# Substitutions in a minibinder against a ChsH2 OB-fold protein

The target was the ChsH2 C-terminal OB-fold domain-containing protein from Thermodesulfobacteriota.

Target sequence: MAEISDKDEVLFPELFNVDKEGRVRLVAGYSKESNNWTFPKYLADPVSFSDEVEERLLSPTGELHSFTVVRRSMPEFPVPYALALVDFPEGVRVMAQVETNDPEGLKIGQRMGVTVGTVKKSKDGKDVKSYKFVPVNN

Starting binder: SSAEYEALFMQKYEEAKEEVMELIAAAQSGDENSKEHLKEARKLIESMKKIVKKVSEEHRELYEFWVAQLQAMVDSLEQ

Co-folded model of the target and the binder:
Amino acid sequence: MAEISDKDEVLFPELFNVDKEGRVRLVAGYSKESNNWTFPKYLADPVSFSDEVEERLLSPTGELHSFTVVRRSMPEFPVPYALALVDFPEGVRVMAQVETNDPEGLKIGQRMGVTVGTVKKSKDGKDVKSYKFVPVNN
Amino acid sequence: SSAEYEALFMQKYEEAKEEVMELIAAAQSGDENSKEHLKEARKLIESMKKIVKKVSEEHRELYEFWVAQLQAMVDSLEQ
């Protein structure tokens, strides 16, 4: 469950949806003409060139394809953190940081949900939040 | 046009994600091909840095954020 307060700085709120229960899903584009999904929504579908691209929510979970642990980064990105590529059933692969206390413990093939959490620090040192992956425990 | 540059950026972004996946796989297996994937990923990232200056201002921050993430992934695999 994601929690966002009125005081949080949020990046790219157009790319994710948070429902009333705090469940997070990514906002994608879908073309009926080509049956092609994209993340994010393109202005026009790159396969059919159609401008009939709709906003749709991706599945709530995907499969961890690959990740790396970042141990050195620009100052606004406190290290360490995991960056992951996750495959969604819609055929879309999305890159994001992972919300975890154990970046080294991620396992390729595990189920990943979506959440909102700190992705960087502002110049004032405040948390800046956006979409992240989170391991799903079932 | 701005739309054309955004389409080109997205093409390069998808390609860069694929190269990073190959780089991660090569690093895990000890594959010698990791240097080729590293070179291609860096080339795509540099191309995206140039293209992002020509996309719409509305989307530029997002695309710059993604380029920073790709750069961080590539740098983490050099270590």

All structures and effects here were computed, not measured, with variants compared by how well their predicted interfaces scored.

## K17Q + M21V + F65W

In the binder's first helix, K17 touched target L85 and hydrogen-bonded to the R93 backbone, while M21 met target H65, L85 and R93. F65, in the third helix, lay against target F12, F77 and V119.

The predicted effect was positive, and this variant became the current lead. Q17 kept only target L85 and V21 only H65, but W65 added target L11 and K120. The larger ring may have filled this mostly hydrophobic patch better, though its contribution was not isolated.

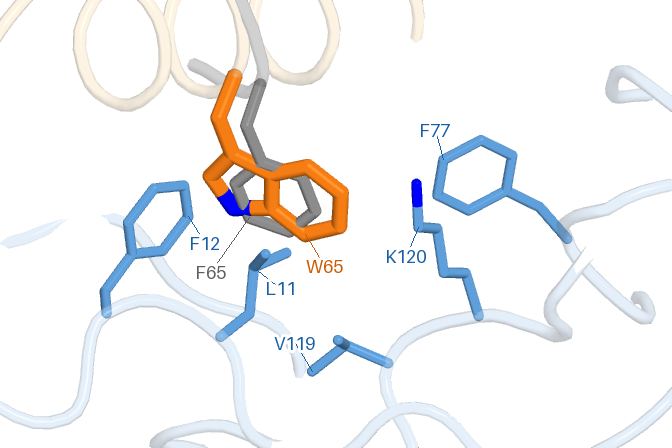
F65W beside target L11, F12, F77, V119 and K120, with the old side chain gray, the new one orange and target residues blue. These views use one predicted model apiece and draw its polar contacts as dashes; the text counts only contacts that most of the models share.

## Y13W + I24L + L62F

Y13 rested on target M95, I24 on target S66 and F67, and L62 on target F12, L15 and P40.

By the score, the variant was far inferior. F62 added target F39, but W13 had no stable partner, L24 only grazed target T68, and the binder shifted. Weakened anchoring of the first helix was a plausible cause.

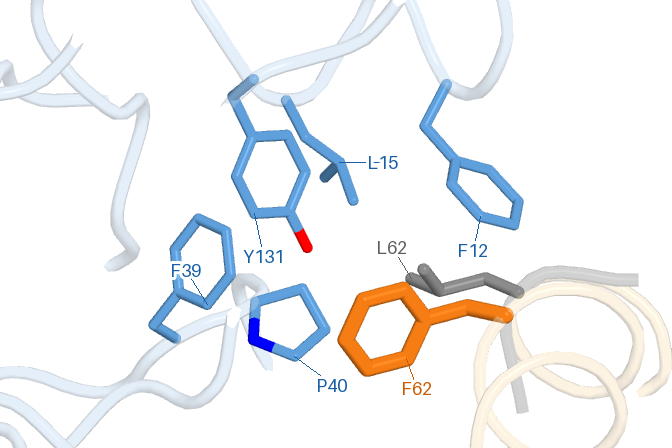
L62F with target F12, L15, F39, P40 and Y131.

## I24L + L62H + L70M

Alongside the same I24 and L62 sites, this variant changed L70, which sat against target M95.

The predicted effect was negative. H62 gained a hydrogen bond to target Y131, but L24 lost target F67, M70 hardly reached M95, and binder W65 lost much of its patch. The new bond apparently could not offset the looser packing.

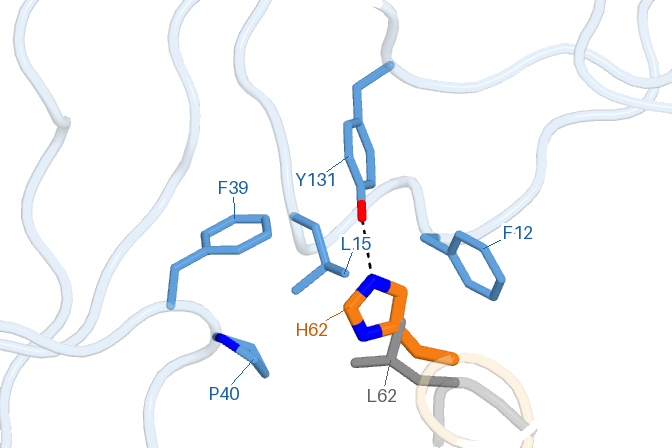
L62H among target F12, L15, F39, P40 and Y131.

## H59M + L62K + A72W

Binder loop residue H59 only brushed target L43, and A72 only brushed target V70, Y81 and L83. L62 occupied its site by target F12, L15 and P40.

This combination scored as inferior. K62 formed a salt bridge with target E14 but left P40, W72 reached target F77, and M59 made only glancing contact. Placing a charge beside hydrophobic residues may have cost more than the bridge returned.

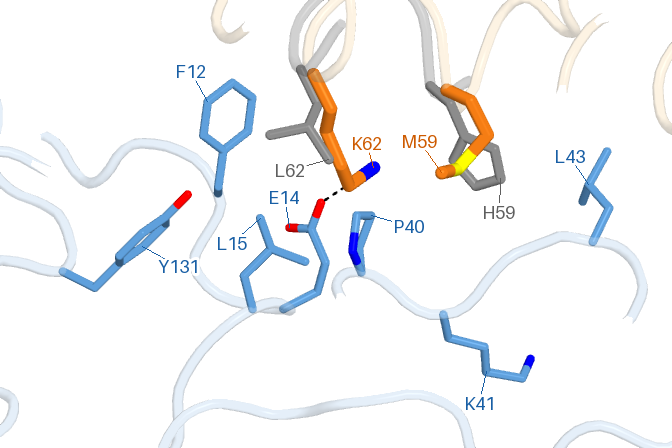
L62K and H59M near target F12, E14, L15, P40, K41, L43 and Y131.

## L62H + W66L

W66 packed against target F39 and P40 and hydrogen-bonded to Y131, sharing P40 with binder L62.

The predicted effect was about neutral. L66 turned to target M95, while H62 kept the leucine's partners and bonded to target Y131, perhaps compensating for the tryptophan.

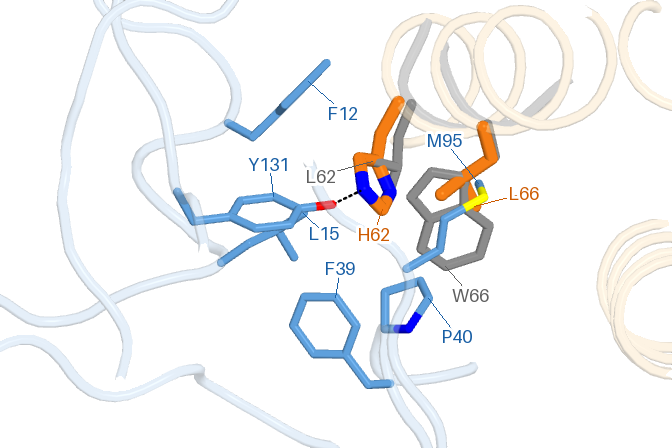
L62H and W66L with target F12, L15, F39, P40, M95 and Y131.

## H59L + L62I + L70F

H59 had skimmed target L43, L62 had met target F12, L15 and P40, and L70 had covered target M95.

The result was inferior to the current lead. L59 settled on target L43 and F70 stayed on M95, while I62 lost P40. These contacts did not clearly explain the decline.

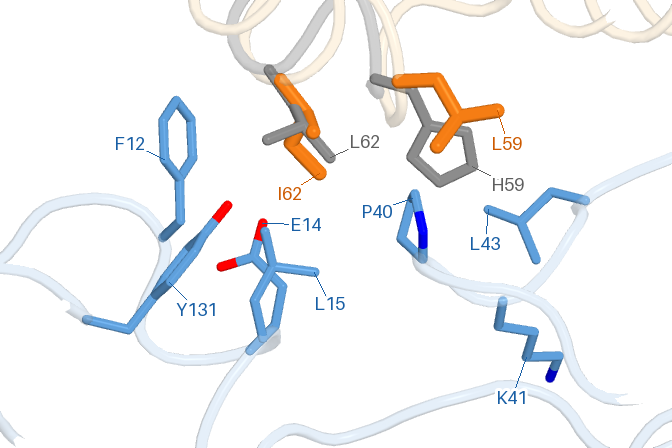
L62I and H59L around target F12, E14, L15, P40, K41, L43 and Y131.

## E6W + V21Q + L77H

E6 was barely in reach of target L43. V21 touched target H65, and L77, near the binder's C-terminus, touched target T68.

A strongly negative effect was predicted. W6 found target P40 and Y42, and Q21 hydrogen-bonded to target T68 and the F67 backbone. However, H77 left T68 and binder I24 lost its strand contacts, suggesting that polar groups replaced the nonpolar packing there poorly.

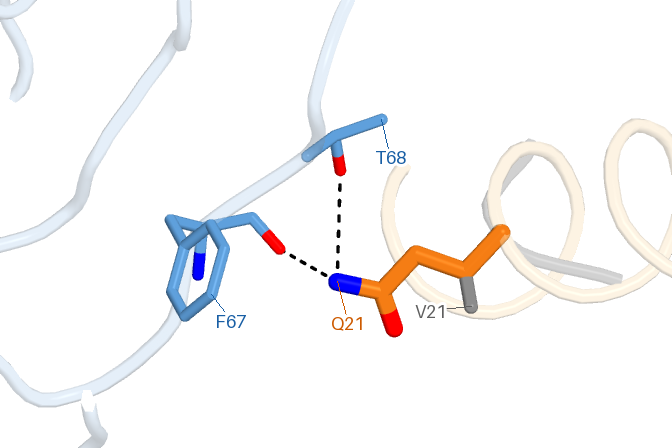
V21Q by target F67 and T68, with the old binder laid onto the new pose.

## E6K + Y13L + W66Y

E6 grazed target L43, Y13 lay on target M95, and W66 engaged target F39, P40 and Y131.

The score marked this variant as inferior. Neither K6 nor L13 held a contact, Y66 moved to target M95, and the binder repositioned. As with Y13W, losing the tyrosine may have unsettled the first helix.

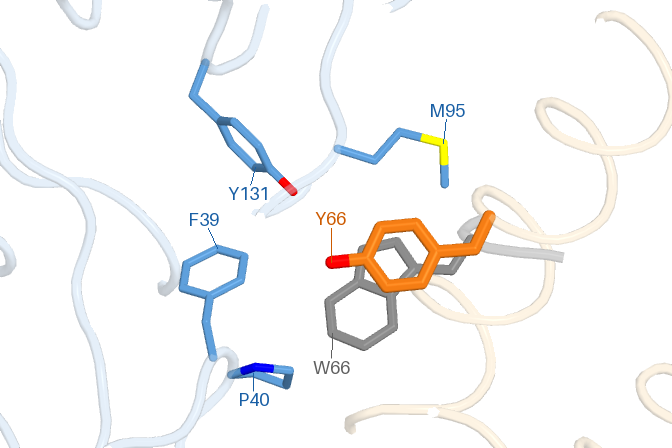
W66Y with target F39, P40, M95 and Y131.

## M10Q + L62W + M73W

M10 contacted target Y42, L62 contacted target F12, L15 and P40, and M73 faced target strand residues T68, L83 and M95.

Little change was predicted. Q10 kept target Y42, W62 added a hydrogen bond to target E14, and W73 spread across the strands. Binder I24 and L77 lost their strand contacts, so the bulk seemed to trade one set of interactions for another.

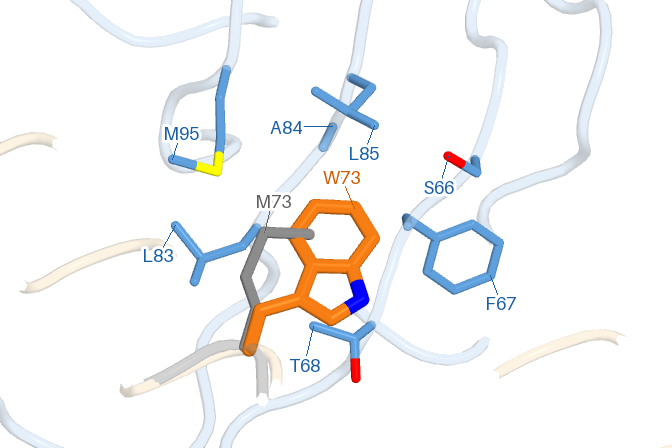
M73W against target S66, F67, T68, L83, A84, L85 and M95.

## Q17I + L62I

Q17 leaned on target L85, and L62 on target F12, L15 and P40.

The variant scored level with the current lead. I17 retained target L85, and I62 exchanged target P40 for E14. Both sites apparently tolerated a branched hydrophobic residue.

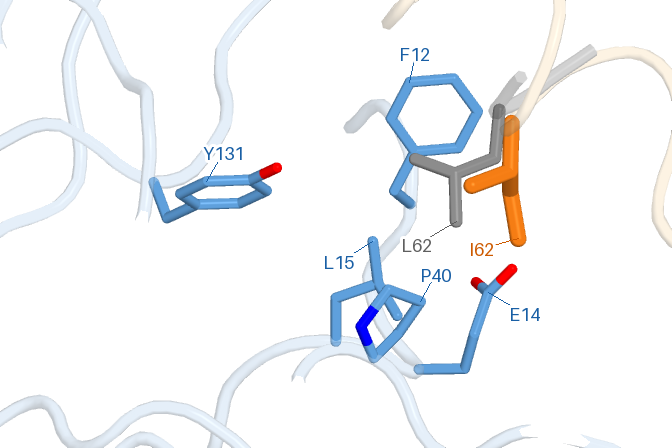
L62I beside target F12, E14, L15, P40 and Y131.

## Q17M + S76G

Q17 touched target L85, while S76 hydrogen-bonded to target T68 and packed against V70.

Here the predicted effect was negative. M17 only skimmed target L85 and R93, and G76 had no stable contact. Glycine also favors helices poorly, which may have loosened the end of the third helix.

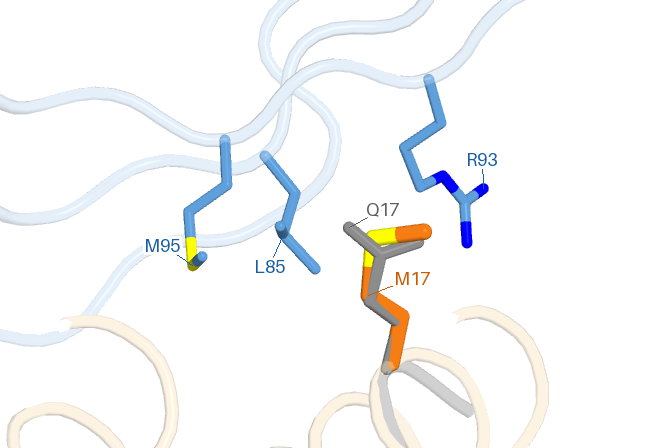
Q17M near target L85, R93 and M95.

## W65F + W66E + M73A

W65 filled the patch around target F12 and F77, W66 met target F39, P40 and Y131, and M73 met target T68, L83 and M95.

The score was essentially unchanged. F65 kept all the tryptophan's partners, E66 touched target M95, and A73 nearly lost contact. The binder shifted and its N-terminal end reached target P46 and F49, possibly making up the difference.

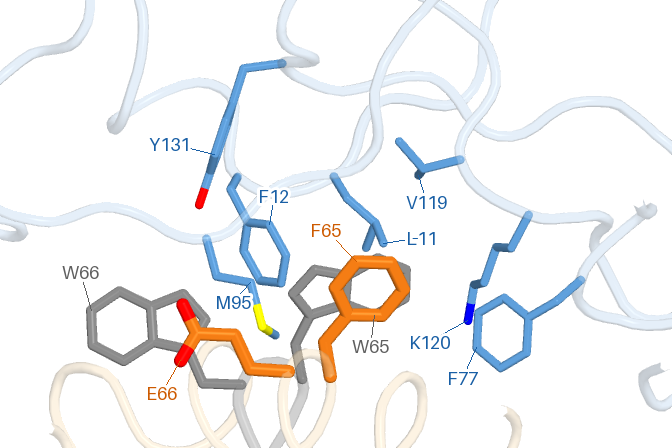
W65F and W66E with target L11, F12, F77, M95, V119, K120 and Y131.

## W66V + S76Y

W66 lay against target F39 and P40 and bonded to Y131. S76 sat at target T68 and V70.

This pair proved far inferior by the score. V66 kept only target P40. Y76 reached along target V69, V70 and R71, bonding to the V69 backbone, while binder Q69 lost target L83 and binder L77 lost T68. The large ring may have pushed the helix off the strands.

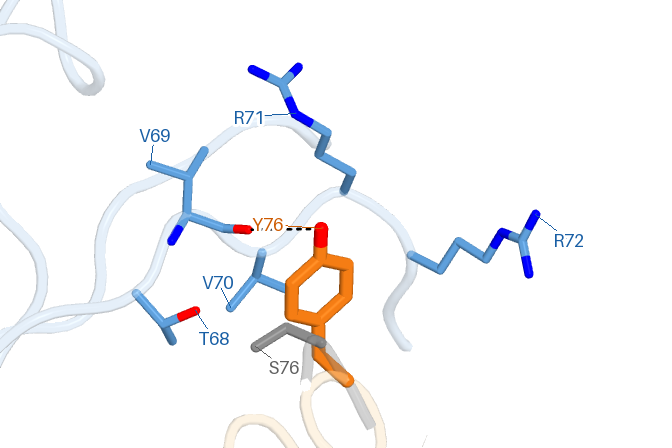
S76Y alongside target T68, V69, V70, R71 and R72.

## L62Y + W65F + L70M

L62 and W65 both touched target F12, with L62 also on L15 and P40. L70 rested on target M95.

The prediction was negative. F65 and M70 kept their partners, but Y62 left target L15 and P40 and hydrogen-bonded to E14. Binder E61 came close to target E9, so charge repulsion may have contributed.

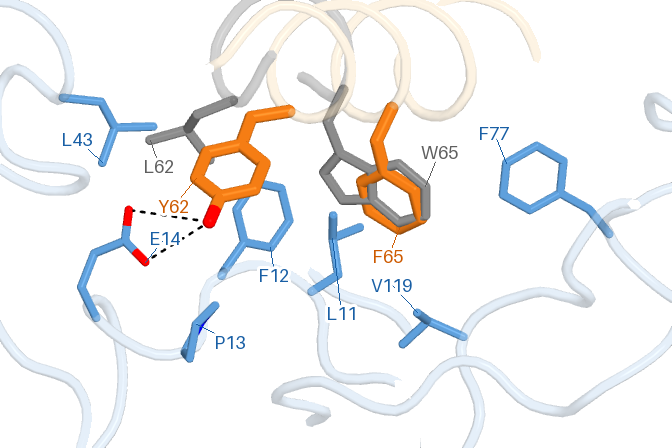
W65F and L62Y among target L11, F12, P13, E14, L43, F77 and V119.

## A3F + S76T

A3 had no lasting target contact, whereas S76 bonded to target T68 and touched V70.

No appreciable effect was predicted. F3 reached target A44, and T76 only brushed target T68, V69 and V70. Either the serine's bond was dispensable or the new contact offset its loss.

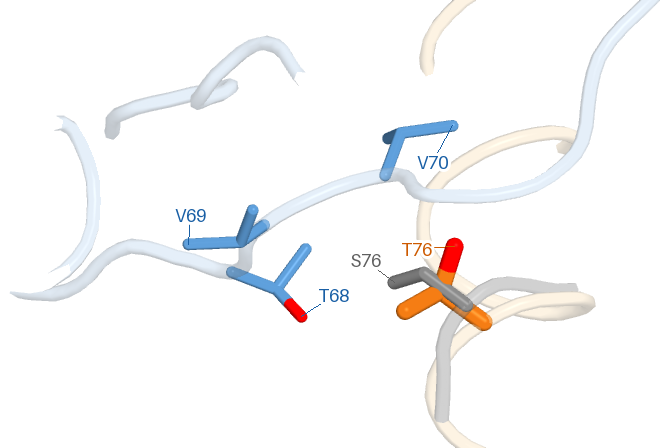
S76T next to target T68, V69 and V70.

## E6P + M10R

Early in the first helix, E6 skimmed target L43 and M10 packed against target Y42.

The predicted effect was strongly negative. R10 stayed on target Y42, but P6 had no stable partner, the binder moved, and its Y13, V21 and I24 lost contacts. Proline lacks the backbone NH that a helix needs and may have distorted this one.

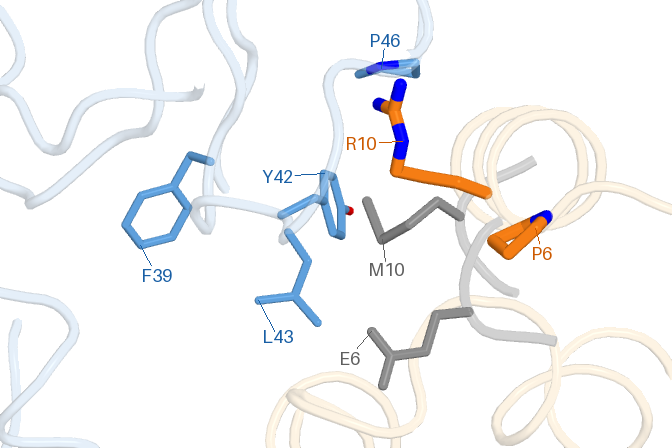
M10R and E6P near target F39, Y42, L43 and P46.

## Q28N + W66I

Q28, in the first helix, scarcely reached target I108. W66 contacted target F39, P40 and Y131.

The variant was superior by the score and became the current lead. N28 made no stable contact and I66 kept only target P40, but binder A3 gained target D51, and binder E4 and A7 gained target F49. A smaller residue at 66 may have let the first helix settle onto that loop. Size alone was not enough, since W66L and W66V had brought no gain alongside other substitutions.

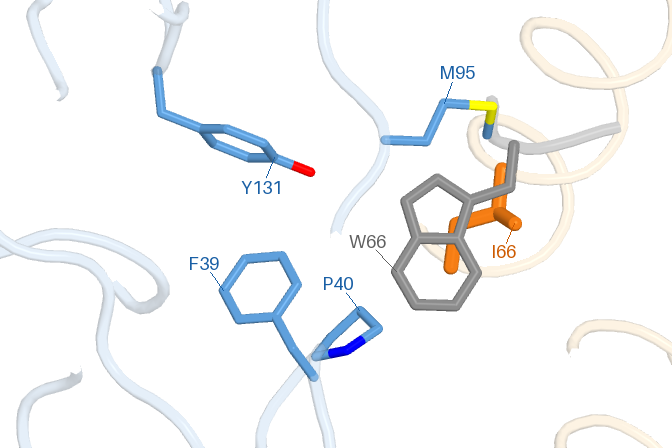
W66I with target F39, P40, M95 and Y131.

## M10Q + L62H

In the current lead, M10 now touched target L43 and P46, and L62 touched target F12, L15, P40 and Y42.

The two designs scored about alike. Q10 hydrogen-bonded to target Y42 and H62 to target Y131, but the binder shifted and its A3 and E4 left target D51 and F49. The polar gains seemed to balance the lost packing.

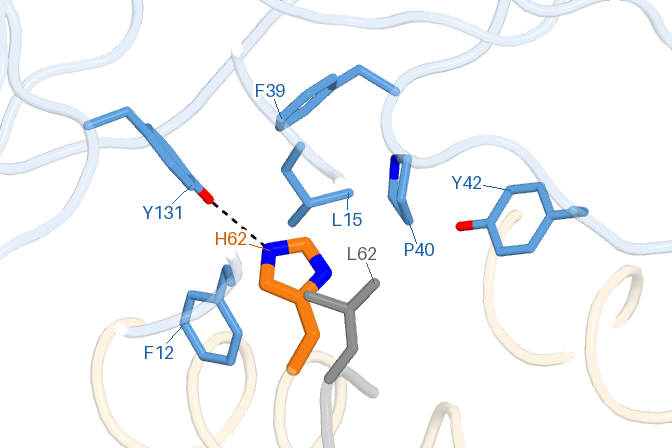
L62H beside target F12, L15, F39, P40, Y42 and Y131.

## What the predictions favor

The best design carried K17Q + M21V + Q28N + F65W + W66I. It was superior to the start by the score, with a confidently predicted interface.

Final binder: SSAEYEALFMQKYEEAQEEVVELIAAANSGDENSKEHLKEARKLIESMKKIVKKVSEEHRELYEWIVAQLQAMVDSLEQ

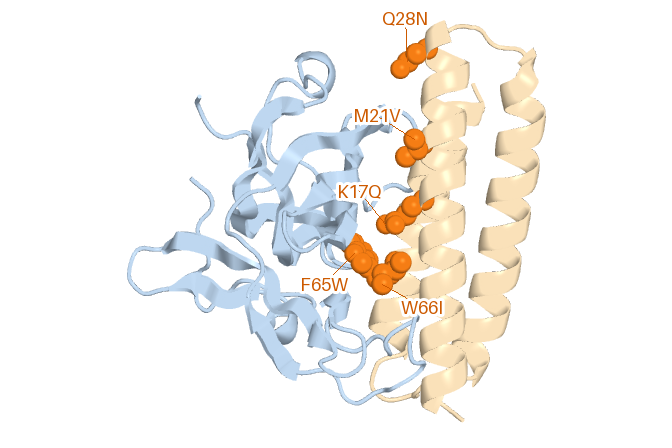
The whole final complex, with the target pale blue, the binder pale orange and side chains that differ from the start as orange spheres.

The predictions favor a largely hydrophobic third helix: an aromatic residue at 65 against target F12, F77 and V119, leucine at 62 by target F12, L15 and P40, and isoleucine at 66 on P40. Position 62 tolerated several alternatives, but no variant adding a hydrogen bond or salt bridge there improved on the lead.

Over the target's strands, they favor keeping binder Y13 and L70 on M95, binder I24 and L77 by T68, and a small polar residue at 76. Binder Q69 and M73 covered target L83 and M95, though 73 accepted very different sizes. The start of the first helix added packing on the target loop from L43 to D51.

The modelled results argue against proline in the first helix, glycine or tyrosine at 76, and polar replacements at 21 and 77 together. Because every variant combined substitutions, each of these preferences remains an inference.